# Shaping a minibinder against a GrpB family protein

The binder covers a mixed surface on its target, a GrpB family protein: an exposed loop, a patch of aromatic side chains, and a helix bearing basic, polar and hydrophobic groups. The binder has 63 residues in three helices, with helix 3 supplying most of the starting contacts. All structures and changes in binding here come from computation, not experiment.

Target sequence: MKFYEAQDYQDKVNEIFKDLESELSQHLVNVRIIHIGASSIPGAVSKGDLDVFVGVDKKDFESSLVTIKNLGYVEKEGTLRTPQLCMMVTDKYNYDVALQVVVNGSEFEYFIKFRDFMITRPDLVEELNALKRSCSDLNPDDYRAKKSNWVQGILKNL

Starting binder: QIDLTLGDRDLSRAISAAFAHPLDALDALKRAVQFYRDAGDEERYRRVLRVYRQWEDSLDSAA

Computed backbone of the complex, before any changes:
Amino acid sequence: MKFYEAQDYQDKVNEIFKDLESELSQHLVNVRIIHIGASSIPGAVSKGDLDVFVGVDKKDFESSLVTIKNLGYVEKEGTLRTPQLCMMVTDKYNYDVALQVVVNGSEFEYFIKFRDFMITRPDLVEELNALKRSCSDLNPDDYRAKKSNWVQGILKNL
Amino acid sequence: QIDLTLGDRDLSRAISAAFAHPLDALDALKRAVQFYRDAGDEERYRRVLRVYRQWEDSLDSAA
């Protein structure tokens, strides 16, 4: 696994997020556009990808997916898909970008709850950073298992 | 509780409706994976494992 320190990627990812936020807000109504994932947490070690929460009201979910597709996104095959969650990806920013399109108030608000909590806990951010740095020589499956265990421990307390 | 006559999307919809907390959904899927592995039901085991991985990856993408 290849991980980057925050100073090596966060300026770039923040720049791409601003462009993406501007484009989505011009085409979607009543939308919440929020930077999520490790790249949204100051000081976090990351693979450097950009994850974005796109929160819409239930009545607007399907039409928002159509609008987002027309902006050059596609639904990512093989990812969790429910009537309240759709993961969509694009290559158009020449960067690894994923949207989590979520119905407001659904169980998938945990993306924001996790981010908000971690931002208040630099000690836990550094704990996760140390875990990621220690896994640089591990295969992807072993890393996934360790990360999953850690993340689930945090979510139990939220 | 898991109805394996559904497609993957409909299964995930049923699981999402049955469990208010995503960790409870993940636990139920984990138990189903173990059940079908122990039963030797390879087809249901692989399908439930695929859905379990999708839920796990969704939680992991928060970090």

Each variant is built on and compared with the baseline, the best design so far. Substitutions always refer to the binder.

## Helix 3 and its flanking contacts

What does D57W/D60K do in helix 3? It makes binding far less likely, by the model, and is dropped. Binder D57 forms a salt bridge with target R144, which tryptophan only grazes. K60 gives up hydrogen bonds to target K147 and S148 and puts a positive charge beside R144. Trading attraction for repulsion probably contributes to the loss.

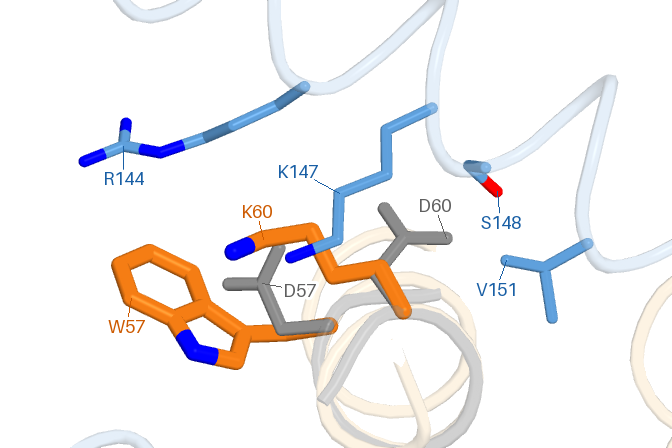
D57W/D60K is shown with old side chains in gray, new ones in orange, and target R144, K147 and S148 in blue. Only one of the repeated predictions is pictured each time, with dashes for its possible hydrogen bonds; the description keeps to bonds found in a majority of the models.

How does R9E/A62L, in helices 1 and 3, fare? The model rates it less likely to bind, so the baseline stays. Binder position 9 switches its salt bridge from target E75 to R81, while L62 reaches beyond target F111 and F114 to Y110, V151 and L155. These plausible contacts do not explain the decline, though binder E56 does lose hold of target S148.

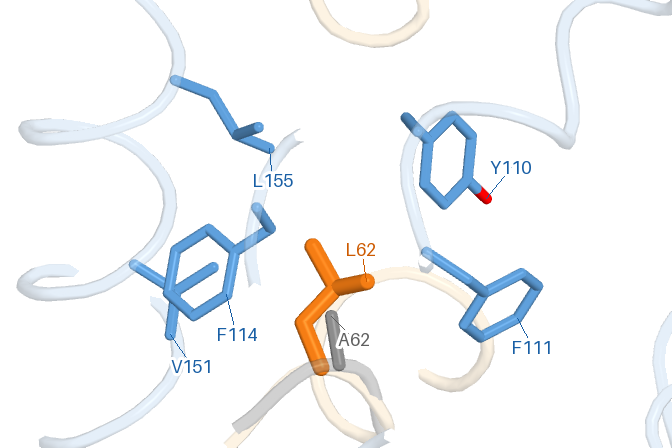
A62L is shown with target Y110, F111, F114, V151 and L155.

What follows from E56D/A63V, in helix 3 and at the binder's tip? Predicted binding becomes less likely, and neither is kept. The shorter D56 hydrogen-bonds to target Q152 as well as S148, and V63 adds packing against target L128 and K147. Extra contacts evidently need not mean a better fit, and the cause remains unclear.

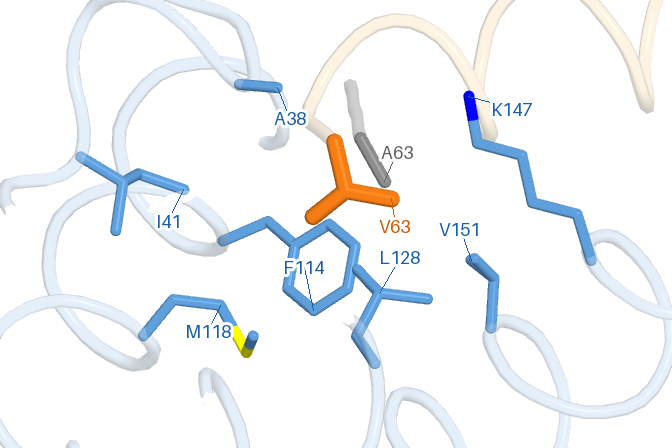
A63V appears among target F114, L128 and K147.

What happens with the helix 3 neighbours Q54E/W55Y? This variant is less likely to bind, by the model, and is set aside. E54 lacks the amide hydrogen that glutamine can donate, and the bond to the backbone of target G78 disappears. Y55 still meets target L80 but loses tryptophan's contacts with E107 and F108. The pair cannot show which change matters.

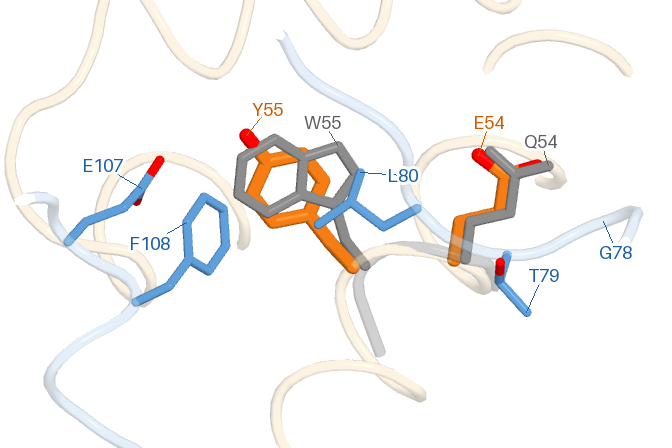
Q54E/W55Y is drawn with target G78, T79, L80, E107 and F108.

How does S12A/L59F, in helices 1 and 3, compare? Binding is computed to be less likely, leaving the baseline in place. Binder position 12 only skims the target loop either way. F59 retains target Y110 and L155 and adds Q152, but binder S58 loses its packing on target L80. The bulky ring may unsettle its neighbours.

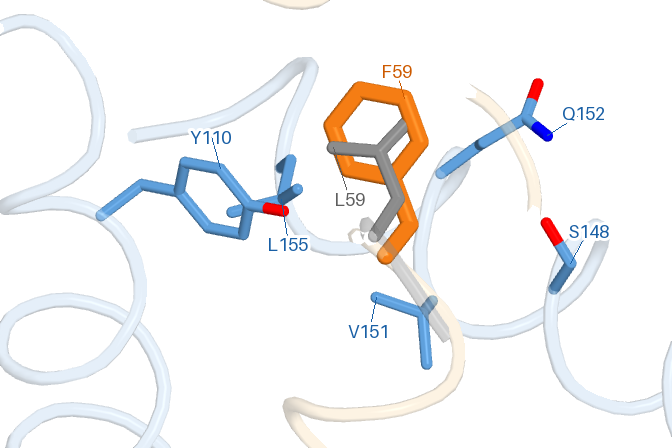
L59F is shown beside target Y110, Q152 and L155.

What comes of D60N/S61K, late in helix 3? The model finds it more likely to bind, and it becomes the baseline. Neutral N60 hydrogen-bonds to the backbone of target R144 and S148 and rests against K147. Binder S61 hardly reaches the target, whereas the longer K61 meets target M87. Either the backbone bonding or the added reach could be responsible.

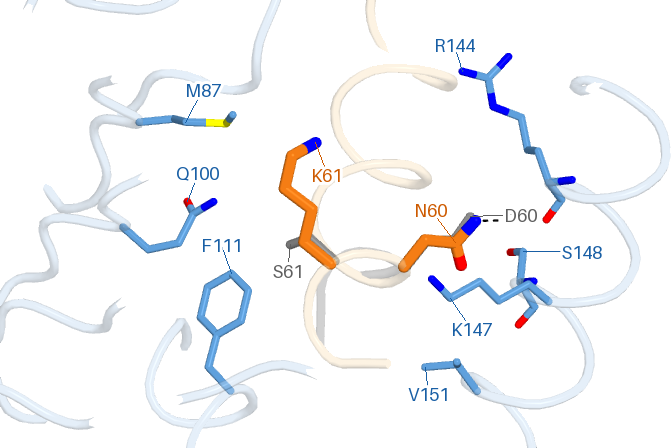
D60N/S61K appears with target M87, R144, K147 and S148.

## The target's loop, aromatic patch and adjoining helix

What is the effect of R13F/A20P, in helix 1 and the following loop? Binding is more likely, by the model, and both carry forward. Binder R13 lies against target P83 alone, while F13 spreads across R81, T82 and P83. P20, like alanine, scarcely contacts target E107, but it may stiffen the binder's loop. Neither earns the credit alone.

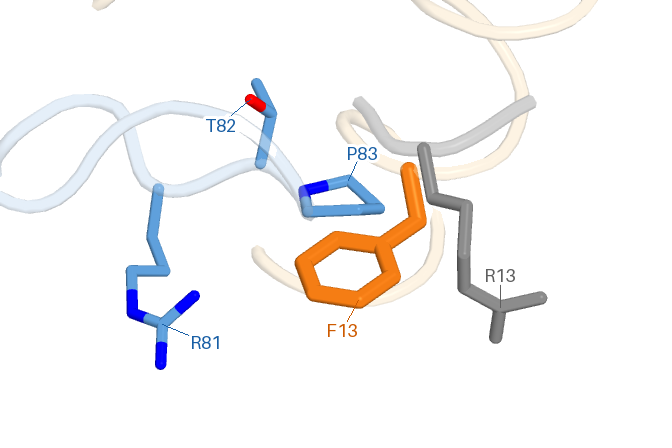
R13F is drawn with target R81, T82 and P83.

What if F13R/L59M restores the helix 1 arginine and alters helix 3? The predicted chance of binding is about the same, so the baseline holds. R13 retreats to target P83, and flexible M59 adds target S148 but loses a backbone hydrogen bond to Y110. Unless the effects cancel, the ring at position 13 seems dispensable.

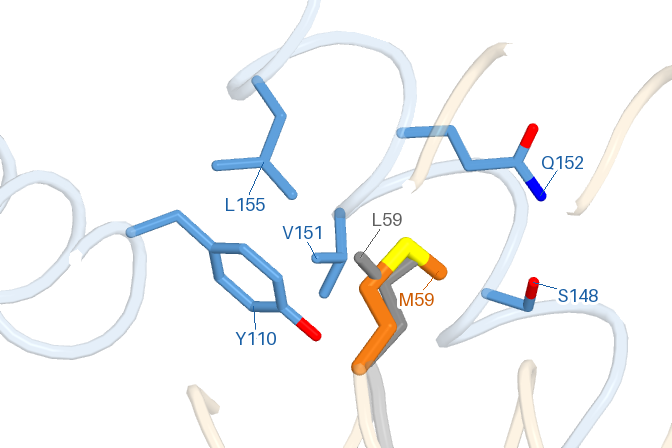
L59M is shown with target Y110, S148, V151, Q152 and L155.

Where does N60M/K61T, in helix 3, leave the design? It is about as likely to bind, by the model, and is not adopted. M60 replaces asparagine's hydrogen bonds with packing along target R144, K147 and S148. T61 settles against target D51, Q100 and F111, which lysine only brushes in this comparison. New packing may offset the lost polar contacts.

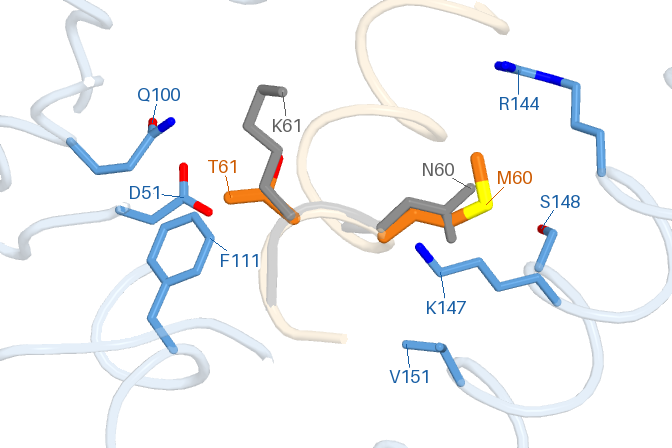
N60M/K61T appears with target D51, Q100, F111, R144, K147 and S148.

How does helix 3 respond to E56F/L59I? The variant is predicted less likely to bind and is discarded. F56 cannot make glutamate's hydrogen bond to target S148. I59, branched close to its backbone, loses leucine's packing on target Y110, V151, Q152 and L155. The salt bridge from binder D57 to target R144 also vanishes, suggesting a wider disturbance.

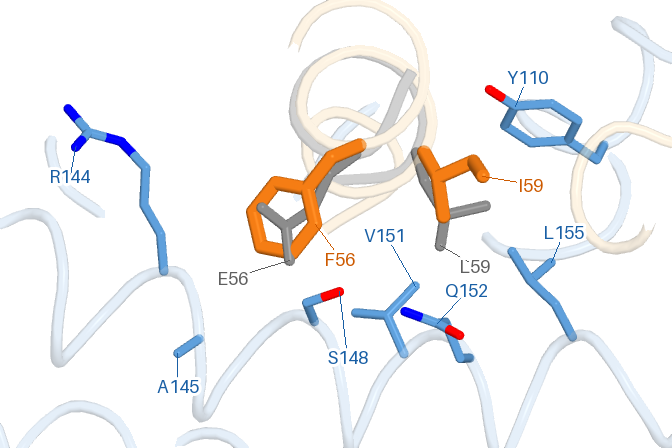
E56F/L59I is drawn with target Y110, R144, S148, V151, Q152 and L155.

What results from W55Y/S58A, also in helix 3? The model makes binding more likely, and this is the next baseline. Both residues stay against target L80, although Y55 loses target T82 and A58 gives up serine's side-chain hydrogen bond to target Y110. Elsewhere, binder S12 gains a hydrogen bond to the backbone of target R81, binder H21 meets target E107, and binder L59 loses some packing.

Alanine's preference for helices may help. Since W55Y also appears in Q54E/W55Y, suspicion for that earlier decline shifts toward Q54E, though the baselines differ.

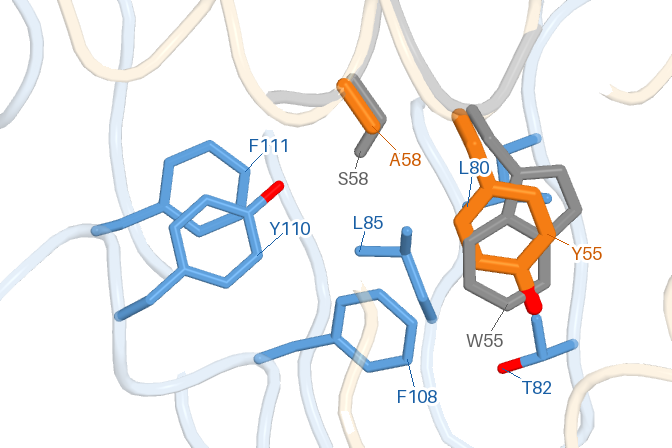
W55Y/S58A is shown with target L80, T82, F108 and Y110.

## Around the rim of the interface

What does S16H/R53Q change in helices 1 and 3? Modelled binding is about equally likely, and the baseline stands. H16 extends from target T82 to P83 and hydrogen-bonds to Q84. Q53 removes a positive charge near target R144, but binder E56 loses its hydrogen bond to target S148. Gains and losses may balance.

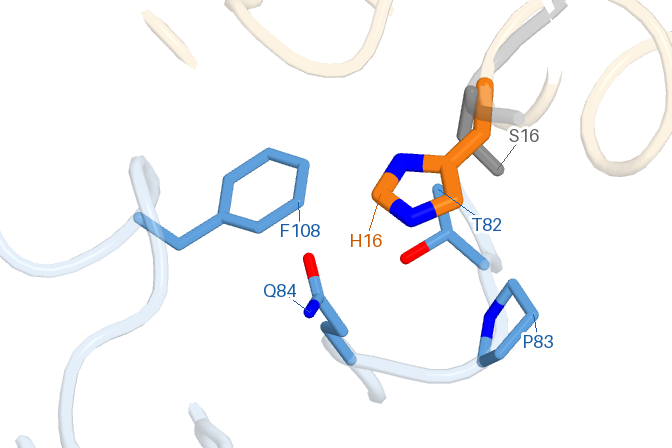
S16H appears beside target T82, P83, Q84 and F108.

And S16H/H21N, which pairs that histidine with a loop substitution? The model sees no real change in the likelihood of binding, so neither is retained. H16 again reaches target P83 and Q84, while N21 lies against target E107 just as histidine does. The added contacts seem to count for little.

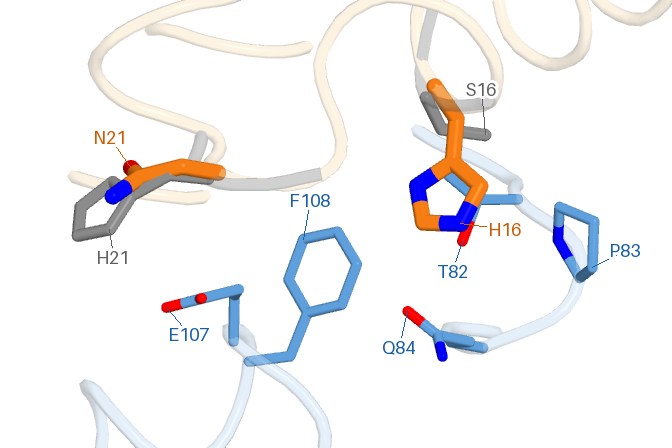
S16H/H21N is drawn with target T82, P83, Q84 and E107.

How does H21N/L59V, in the loop and helix 3, turn out? It is predicted about as likely to bind as the baseline, which stays. N21 keeps target E107. The smaller V59 shifts its packing from target Y110 to V151 while preserving the backbone hydrogen bond to Y110. Valine branches like isoleucine, so branching alone is unlikely to explain the E56F/L59I result.

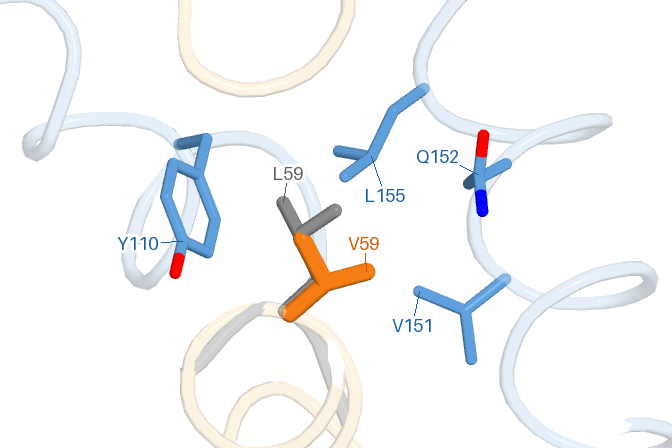
L59V is shown with target Y110, V151, Q152 and L155.

What about S16H/E56Q, in helices 1 and 3? Binding is neither more nor less likely, by the model, and the baseline remains. H16 repeats its loop contacts. Q56 still lies against target R144 and S148 but forfeits the salt bridge and hydrogen bond. New packing of binder R53 and D57 on target R144 may compensate.

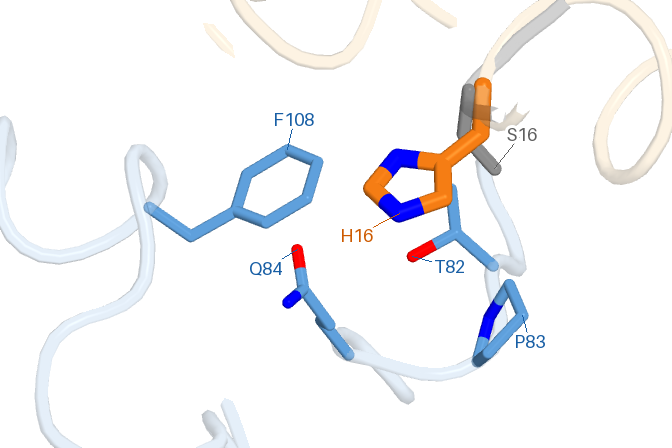
S16H is pictured with target T82, P83, Q84 and F108.

What does G7N/E56Q do in the same two helices? The computed likelihood of binding stays about level, and the pair is not kept. Binder position 7 has no lasting target contact before or after. Q56 again loses its polar bonds, while binder R53 gains a salt bridge to target D141. A charge at position 56 therefore looks optional.

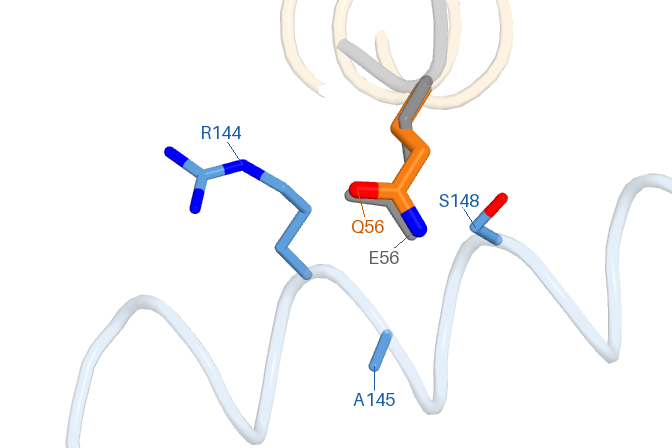
E56Q appears with target R144, A145 and S148.

## The whole interface

The best design carries R13F/A20P/W55Y/S58A/D60N/S61K. By the model, it is far more likely to bind than the start, and its interface is predicted with confidence.

Final binder: QIDLTLGDRDLSFAISAAFPHPLDALDALKRAVQFYRDAGDEERYRRVLRVYRQYEDALNKAA

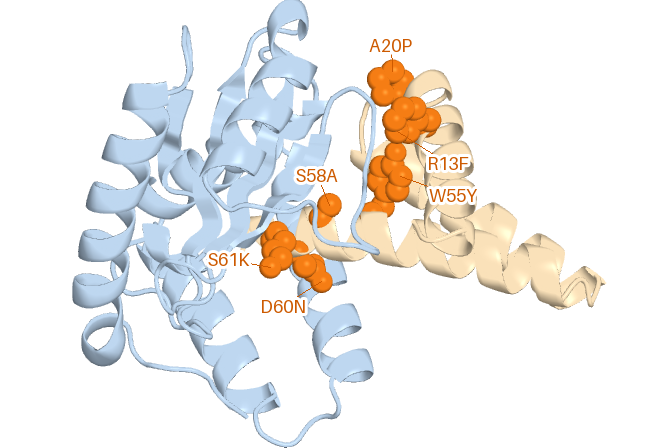
The final complex shows the target in pale blue and the binder in pale orange, with side chains that differ from the start as orange spheres.

The predictions favor an interface carried by binder helix 3, though paired substitutions leave individual roles inferred. Facing the target's basic helix, they favor acidic D57 against R144, a polar glutamate or glutamine at 56, and neutral asparagine or methionine at 60. Binder K61 forms salt bridges with target D49 and D51 in the final model, but its contacts vary, and threonine is tolerated alongside M60.

Against the target loop, the favored set is an amide at binder 54 for target G78, with an aromatic at 55 and a small alanine at 58 over target L80. Leucine, methionine or valine suits binder 59 near target Y110. Binder R9, F13, P22 and L23 supply flanking contacts, while positions 7, 16, 21 and 53 appear tolerant.

The predictions disfavor the pairs that remove the acid at 57 while placing lysine at 60, put phenylalanine at 56 or 59, put glutamate at 9 or 54, or enlarge the alanines at 62 or 63. Adding contacts does not by itself make predicted binding more likely.